# Nanobody variants against a mycobacterial SnoaL-like protein

The target was a SnoaL-like domain-containing protein from *Mycobacterium*.

Target sequence: MNHLRVTDVLYELVFSCERTIEELVDAYFADDYEHRINGTVQTRGEFAAMARAARSNIVEGTATTLDEFWVGDCYAERHVLEVTRRDGSTGRTEVYIIGQYAADGRFARLNEAGVEVPSS

Starting nanobody, numbered sequentially: QVQLQESGGGLVQAGGSLRLSCAASGSTLSKYITTWYRQAPGKQREWVATMDYDGTVDYASSVEGRFTLSRDNAKNTVYLQMNSLKPEDTAVYYCNLYDNYINYWGQGTQVTVSS

Modelled complex:
Amino acid sequence: MNHLRVTDVLYELVFSCERTIEELVDAYFADDYEHRINGTVQTRGEFAAMARAARSNIVEGTATTLDEFWVGDCYAERHVLEVTRRDGSTGRTEVYIIGQYAADGRFARLNEAGVEVPSS
Amino acid sequence: QVQLQESGGGLVQAGGSLRLSCAASGSTLSKYITTWYRQAPGKQREWVATMDYDGTVDYASSVEGRFTLSRDNAKNTVYLQMNSLKPEDTAVYYCNLYDNYINYWGQGTQVTVSS
């Protein structure tokens, strides 16, 4: 069974820009989706707003998967996100996610933590 | 180093209006995503509205059409204009700045809407 991967969805949300944030959120995130980032809980609507903000601020970037695990409907992954922002600055963030799929295969929740790491 | 001060809360009758302010010091607001949250006693914090880096605003469905979020860069301040207030809007309102996994929070300002 092919599972949604955070890095693939992230590419569509932020880098490819071929579908609207609303279309992507509807396609990949459950109706009651809850996002948690460094201990702060976001509703589905807030998550969509934050994804839109990220898309508008990032000119280019990559997300490189380092680890992925699946146990039942639970999902865990680690990736490095590298971005160039609209103002020309760059960032490199190591991101850790533990989450759960809904019965229909969309994300039900993702719990995300990130830390800025030195540029290589 | 970044500090936020909310103001403008108070007691208002249902149907009335208030304008909340969130003044920032220690950094420029446009470097951050700005969010207003609210929390009523005994309830979880609720998202109200978010302004992105270029000033585009998203609203929670419960407030859309009644609340307007704006920014004055010269004063380094965001405003939440709240119209057609309802008793269910009663809460402490918090301003939040976010960038790159870091949040800054204000102390909150009380809004009370009486019937």

All structures and binding outcomes here came from computed predictions, not measurements.

## Tyr98Trp

Tyr98Trp, in CDR3, was predicted to improve binding over the starting design. Tyrosine had packed against the target's Met50, whereas tryptophan also reached Ile37, Thr40 and Gln42, probably because its larger ring system spanned the gap between helix and strands. The binder's Asn103 also gained a hydrogen bond to target Thr40. This variant became the reference.

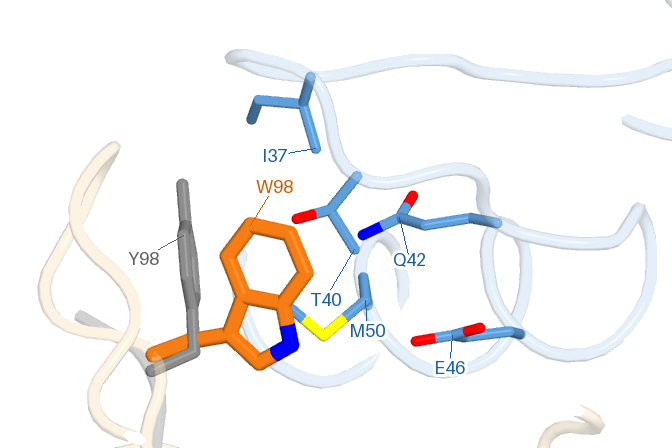
Tyr98Trp, with the old side chain in gray, the new one in orange, and target Ile37, Thr40, Gln42, Glu46 and Met50 in blue. These views use one predicted model apiece and draw its polar contacts as dashes; the description keeps to bonds found in a majority of the models.

## Trp98Val

Trp98Val was predicted to impair binding severely. Valine only grazed the target's Met50 and lost Ile37, Thr40 and Gln42, while binder Asn103 lost its hydrogen bond. A small hydrophobic side chain apparently could not cover this surface, and Trp98 stayed.

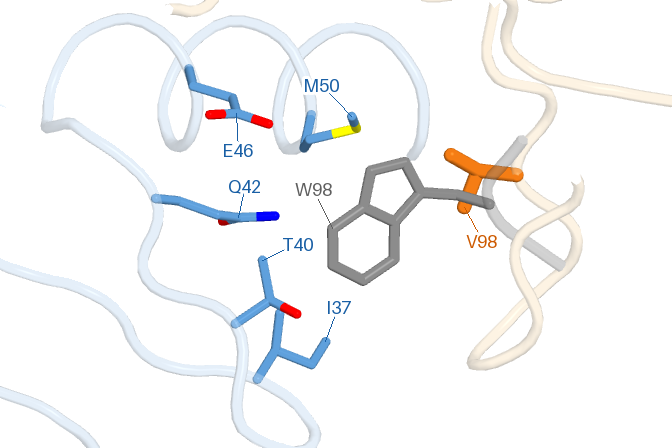
Trp98Val with target Ile37, Thr40, Gln42, Glu46 and Met50.

## Thr50Asp

In CDR2, Thr50Asp was predicted to impair binding greatly and was dropped. Threonine had rested on the target's Ala49, but the variant could not be docked reliably. A carboxylate may have been costly to bury against that methyl group, near the acidic target Glu46.

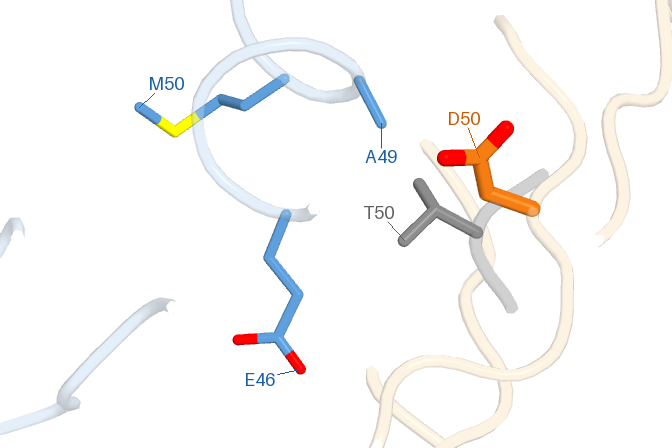
Thr50Asp with target Glu46, Ala49 and Met50.

## Tyr53Lys

Predicted binding was badly impaired by Tyr53Lys, also in CDR2. Tyrosine had packed on the target's Asn57, while lysine left the binder's placement uncertain. The positive charge may have been unwelcome, though no contacts were available to show this. The reference was unchanged.

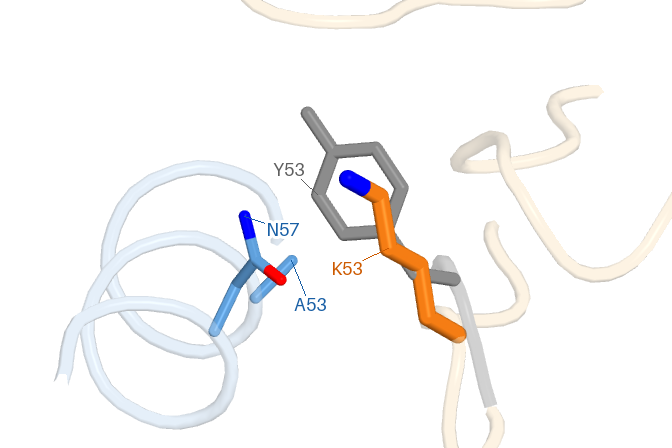
Tyr53Lys with target Ala53 and Asn57.

## Tyr101His

The CDR3 mutation Tyr101His was predicted to impair binding sharply and was discarded. Like tyrosine, histidine packed on target Ile37, Asn38, Thr93 and Glu112 through Gly114, with a backbone hydrogen bond to Asn38 and another bond to Glu112. It even added Val95, so its own contacts did not explain the result. Its smaller, more polar ring may have suited the site less well, and binder Thr50 and Trp98 both lost packing.

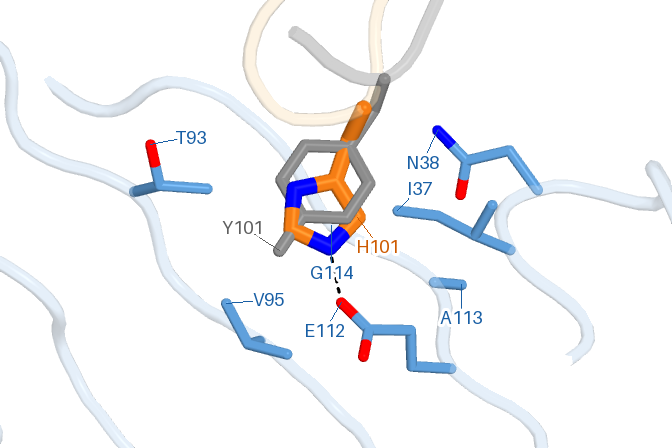
Tyr101His with target Ile37, Asn38, Thr93, Val95 and Glu112 through Gly114.

## Tyr101Leu

Tyr101Leu was predicted to impair binding heavily. The binder shifted, and leucine left the tyrosine's site for target Leu81, Val83, Gly91 and Arg92. Binder Trp98 also came away from target Ile37 and Thr40. A flat ring seemed necessary to hold CDR3 in place, and Tyr101 was retained.

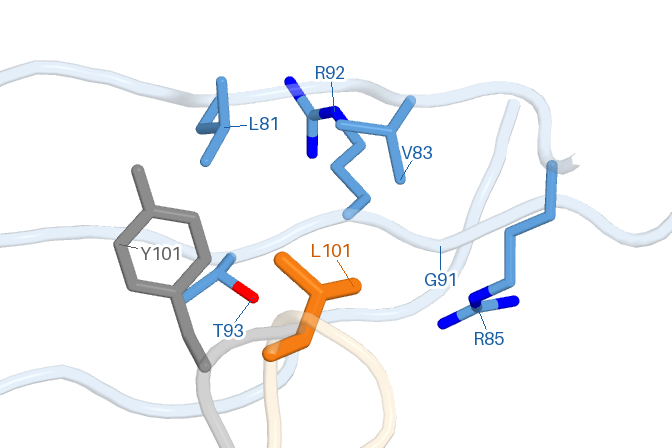
Tyr101Leu, with the old binder overlaid on the new pose, near target Leu81, Val83, Gly91 and Arg92.

## Asp52Ala

Asp52Ala, in CDR2, was predicted to improve binding. Both side chains packed on Ala53 of the target helix, so no new contact accounted for the gain. Alanine plausibly offered the same packing without the cost of stripping water from a charge. The reference now carried Ala52 and Trp98.

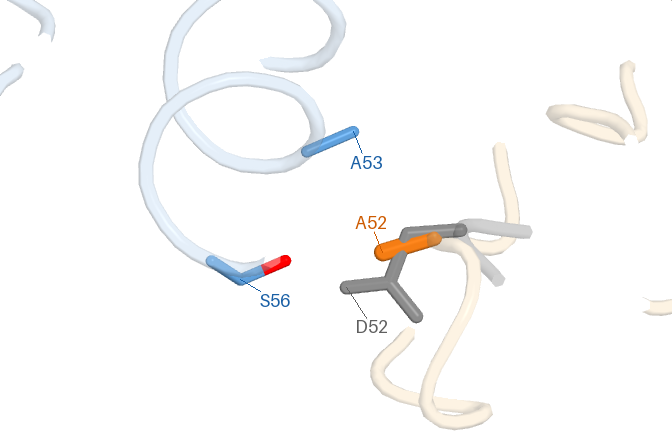
Asp52Ala with target Ala53 and Ser56.

## Trp98Leu and Asn100Ser

Together, Trp98Leu and Asn100Ser in CDR3 were predicted to impair binding markedly. Serine preserved asparagine's hydrogen bond to target Glu116, but leucine kept only Met50 of the tryptophan's partners. The lost packing echoed Trp98Val, although the pairing left each mutation's share unresolved. Neither was kept.

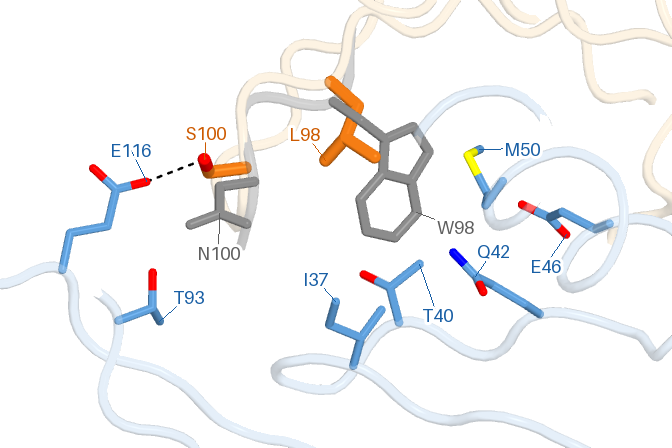
Trp98Leu and Asn100Ser with target Ile37, Thr40, Gln42, Met50 and Glu116.

## Thr56Ser and Asn103Gln

The combination of Thr56Ser in CDR2 and Asn103Gln in CDR3 was predicted to improve binding. Binder position 56 had no consistent target contact before or after. Asn103 had only brushed target Thr40 in the reference, whereas the longer glutamine packed on it and formed a hydrogen bond. That extra reach was a plausible explanation, but neither mutation was tested alone. Both entered the reference.

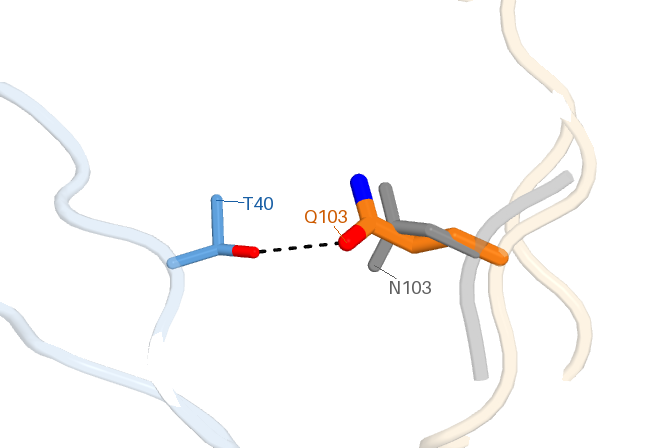
Asn103Gln with target Thr40.

## Tyr53Met

Tyr53Met left predicted binding essentially unchanged. Methionine kept the packing on target Asn57 but gave up target Ala53, suggesting that the ring contributed little here. The reference kept tyrosine.

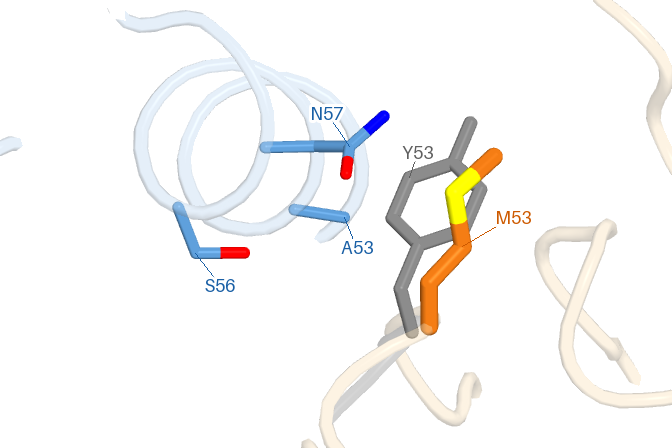
Tyr53Met with target Ala53, Ser56 and Asn57.

## Ile33Phe and Tyr101Leu

Pairing Ile33Phe, in CDR1, with Tyr101Leu was predicted to impair binding severely. Isoleucine had packed on target Met50 and Ala53, while phenylalanine kept only Ala53. The binder shifted again, with Leu101 lying on target Gly91 and Thr93, and a new salt bridge from binder Asp99 to target Arg85 evidently did not compensate. Tyr101Leu had already been damaging alone, so Phe33 could not be judged. Both were set aside.

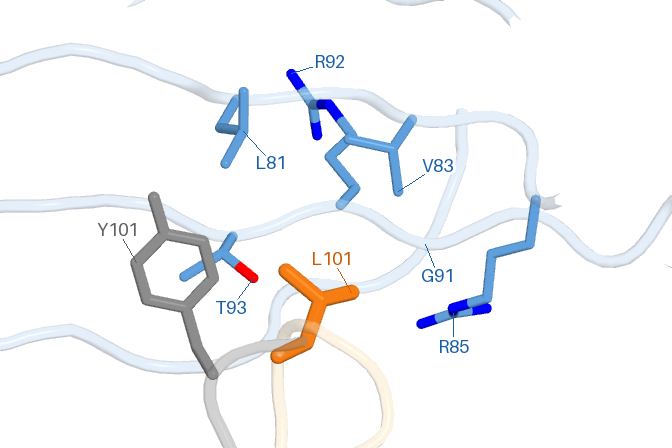
Tyr101Leu, with the old binder overlaid on the new pose, near target Arg85, Gly91 and Thr93.

## Tyr53Leu and Asn100Leu

With Tyr53Leu and Asn100Leu, predicted binding held roughly level. Leu53 stayed on target Asn57 but lost target Ala53, and position 100 traded a hydrogen bond to target Thr93 for hydrophobic packing on Val83. Binder Asp99 gained a salt bridge to target Arg85, while binder Thr50 and Asp58 lost some packing. Gains and losses may have offset each other, and the reference stood.

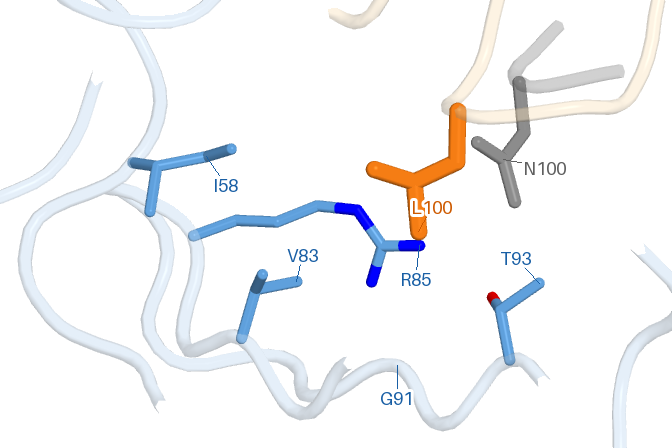
Asn100Leu with target Val83, Arg85 and Thr93.

## Tyr101Phe

Tyr101Phe was predicted to make little difference to binding. Phenylalanine preserved all the packing and the backbone hydrogen bond to target Asn38, losing only the hydroxyl's bond to Glu112. The ring therefore seemed to matter more than the hydroxyl. Tyr101 remained in the reference.

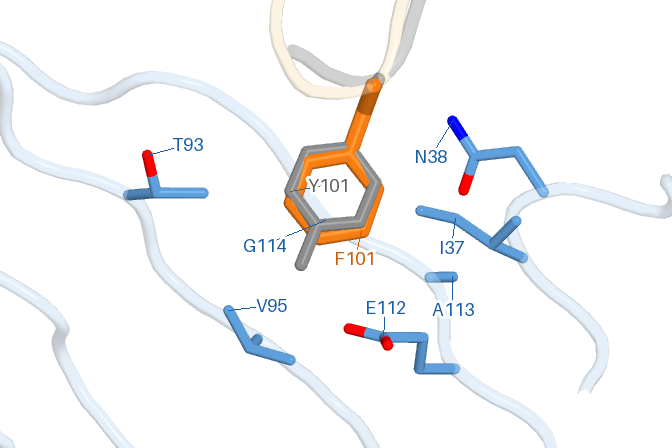
Tyr101Phe with target Ile37, Asn38, Thr93, Val95 and Glu112 through Gly114.

## Ala52Leu and Gln103Tyr

Ala52Leu with Gln103Tyr was predicted to impair binding greatly, and neither was carried forward. Ala52 had sat against target Ala53 and Gln103 against target Thr40, but the variant yielded no dependable complex. Either larger side chain might have crowded the interface.

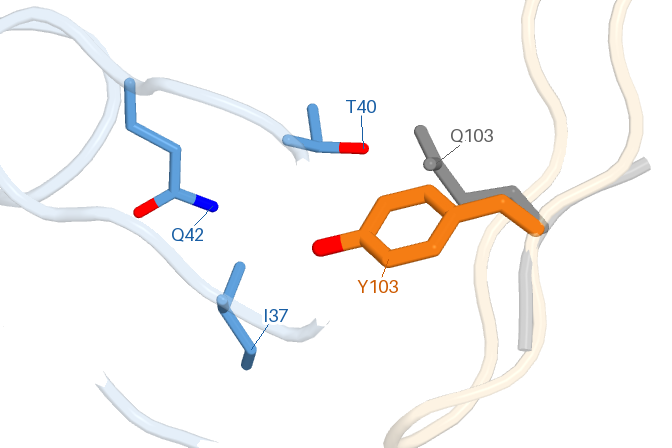
Gln103Tyr with target Ile37, Thr40 and Gln42.

## Tyr53Ala

Predicted binding barely changed with Tyr53Ala. The alanine lost target Ala53 and hardly reached Asn57, and binder Thr50 slipped off target Ala49. Tolerance of so small a side chain suggested that this position bore little load. The reference was retained.

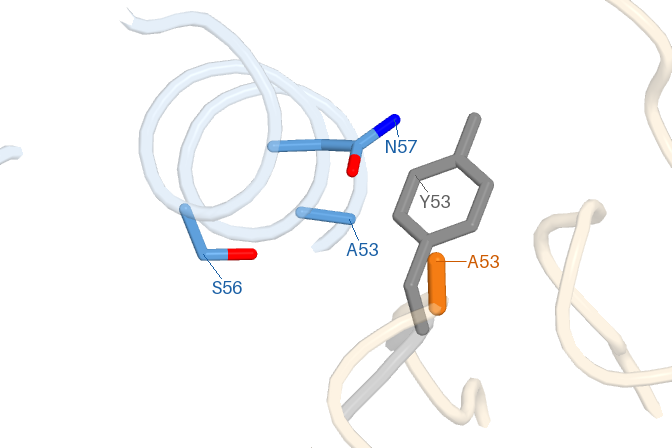
Tyr53Ala with target Ala53, Ser56 and Asn57.

## Tyr53Ile and Tyr101Phe

Tyr53Ile and Tyr101Phe together were predicted to leave binding about the same. Isoleucine packed on target Asn57 but not Ala53, and phenylalanine again filled the tyrosine's site without bonding to target Glu112. Both positions appeared to tolerate these losses, and the pair was not adopted.

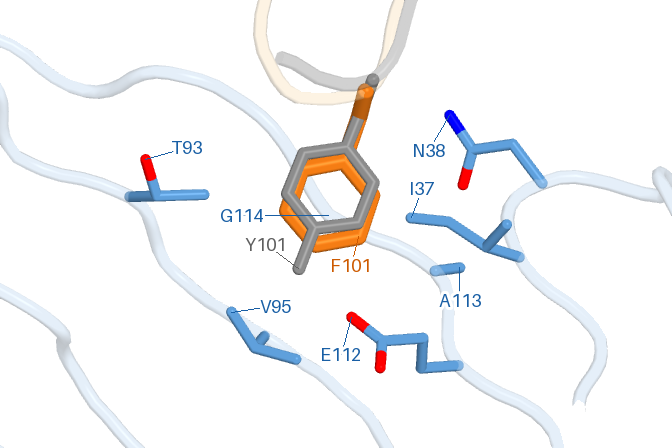
Tyr101Phe with target Ile37, Asn38, Thr93, Val95 and Glu112 through Gly114.

## Tyr53Thr

Tyr53Thr had no clear effect on predicted binding. Threonine packed on target Asn57 and added a hydrogen bond to it, while contacts with target Ala53 and, through binder Thr50, Ala49 were lost. The new bond may have been worth little in competition with water. The reference stayed as it was.

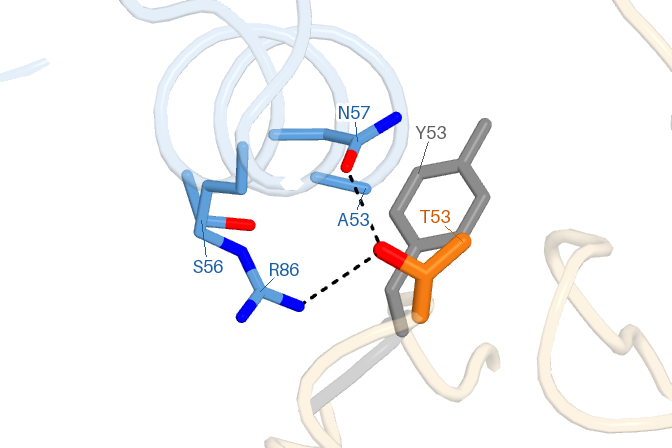
Tyr53Thr with target Ala53, Ser56, Asn57 and Arg86.

## The final design and the target's preferences

The best design carried Asp52Ala, Thr56Ser, Tyr98Trp and Asn103Gln. It was predicted to bind far better than the starting nanobody, with a confidently modelled interface.

Final sequence: QVQLQESGGGLVQAGGSLRLSCAASGSTLSKYITTWYRQAPGKQREWVATMAYDGSVDYASSVEGRFTLSRDNAKNTVYLQMNSLKPEDTAVYYCNLWDNYIQYWGQGTQVTVSS

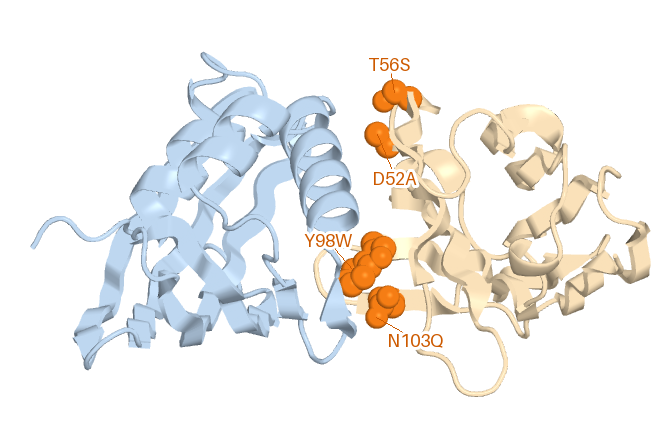
The final complex, with the target in pale blue, the binder in pale orange and the side chains that differ from the start as orange spheres.

The predictions favored two aromatic anchors in CDR3. Binder position 98 did best with tryptophan, bridging target Ile37, Thr40 and Met50. Position 101 needed tyrosine or phenylalanine against the strand surface around target Ile37, Thr93, Val95 and Glu112 through Gly114. Glutamine at binder position 103, bonded to target Thr40, was favored alongside Ser56.

Against the target helix, the predictions favored small, uncharged residues: binder Thr50 on target Ala49 and binder Ala52 on target Ala53. Binder Tyr37, Trp47 and Asp58 also engaged this helix, through a hydrogen bond to Glu46, packing, and a salt bridge to Arg52, respectively, but were never varied. Binder position 53 accepted a range of uncharged side chains.

In the binder, the predictions argued against aspartate at 50 or 52, lysine at 53, smaller aliphatic residues at 98, histidine or leucine at 101, and enlarging 52 and 103 together.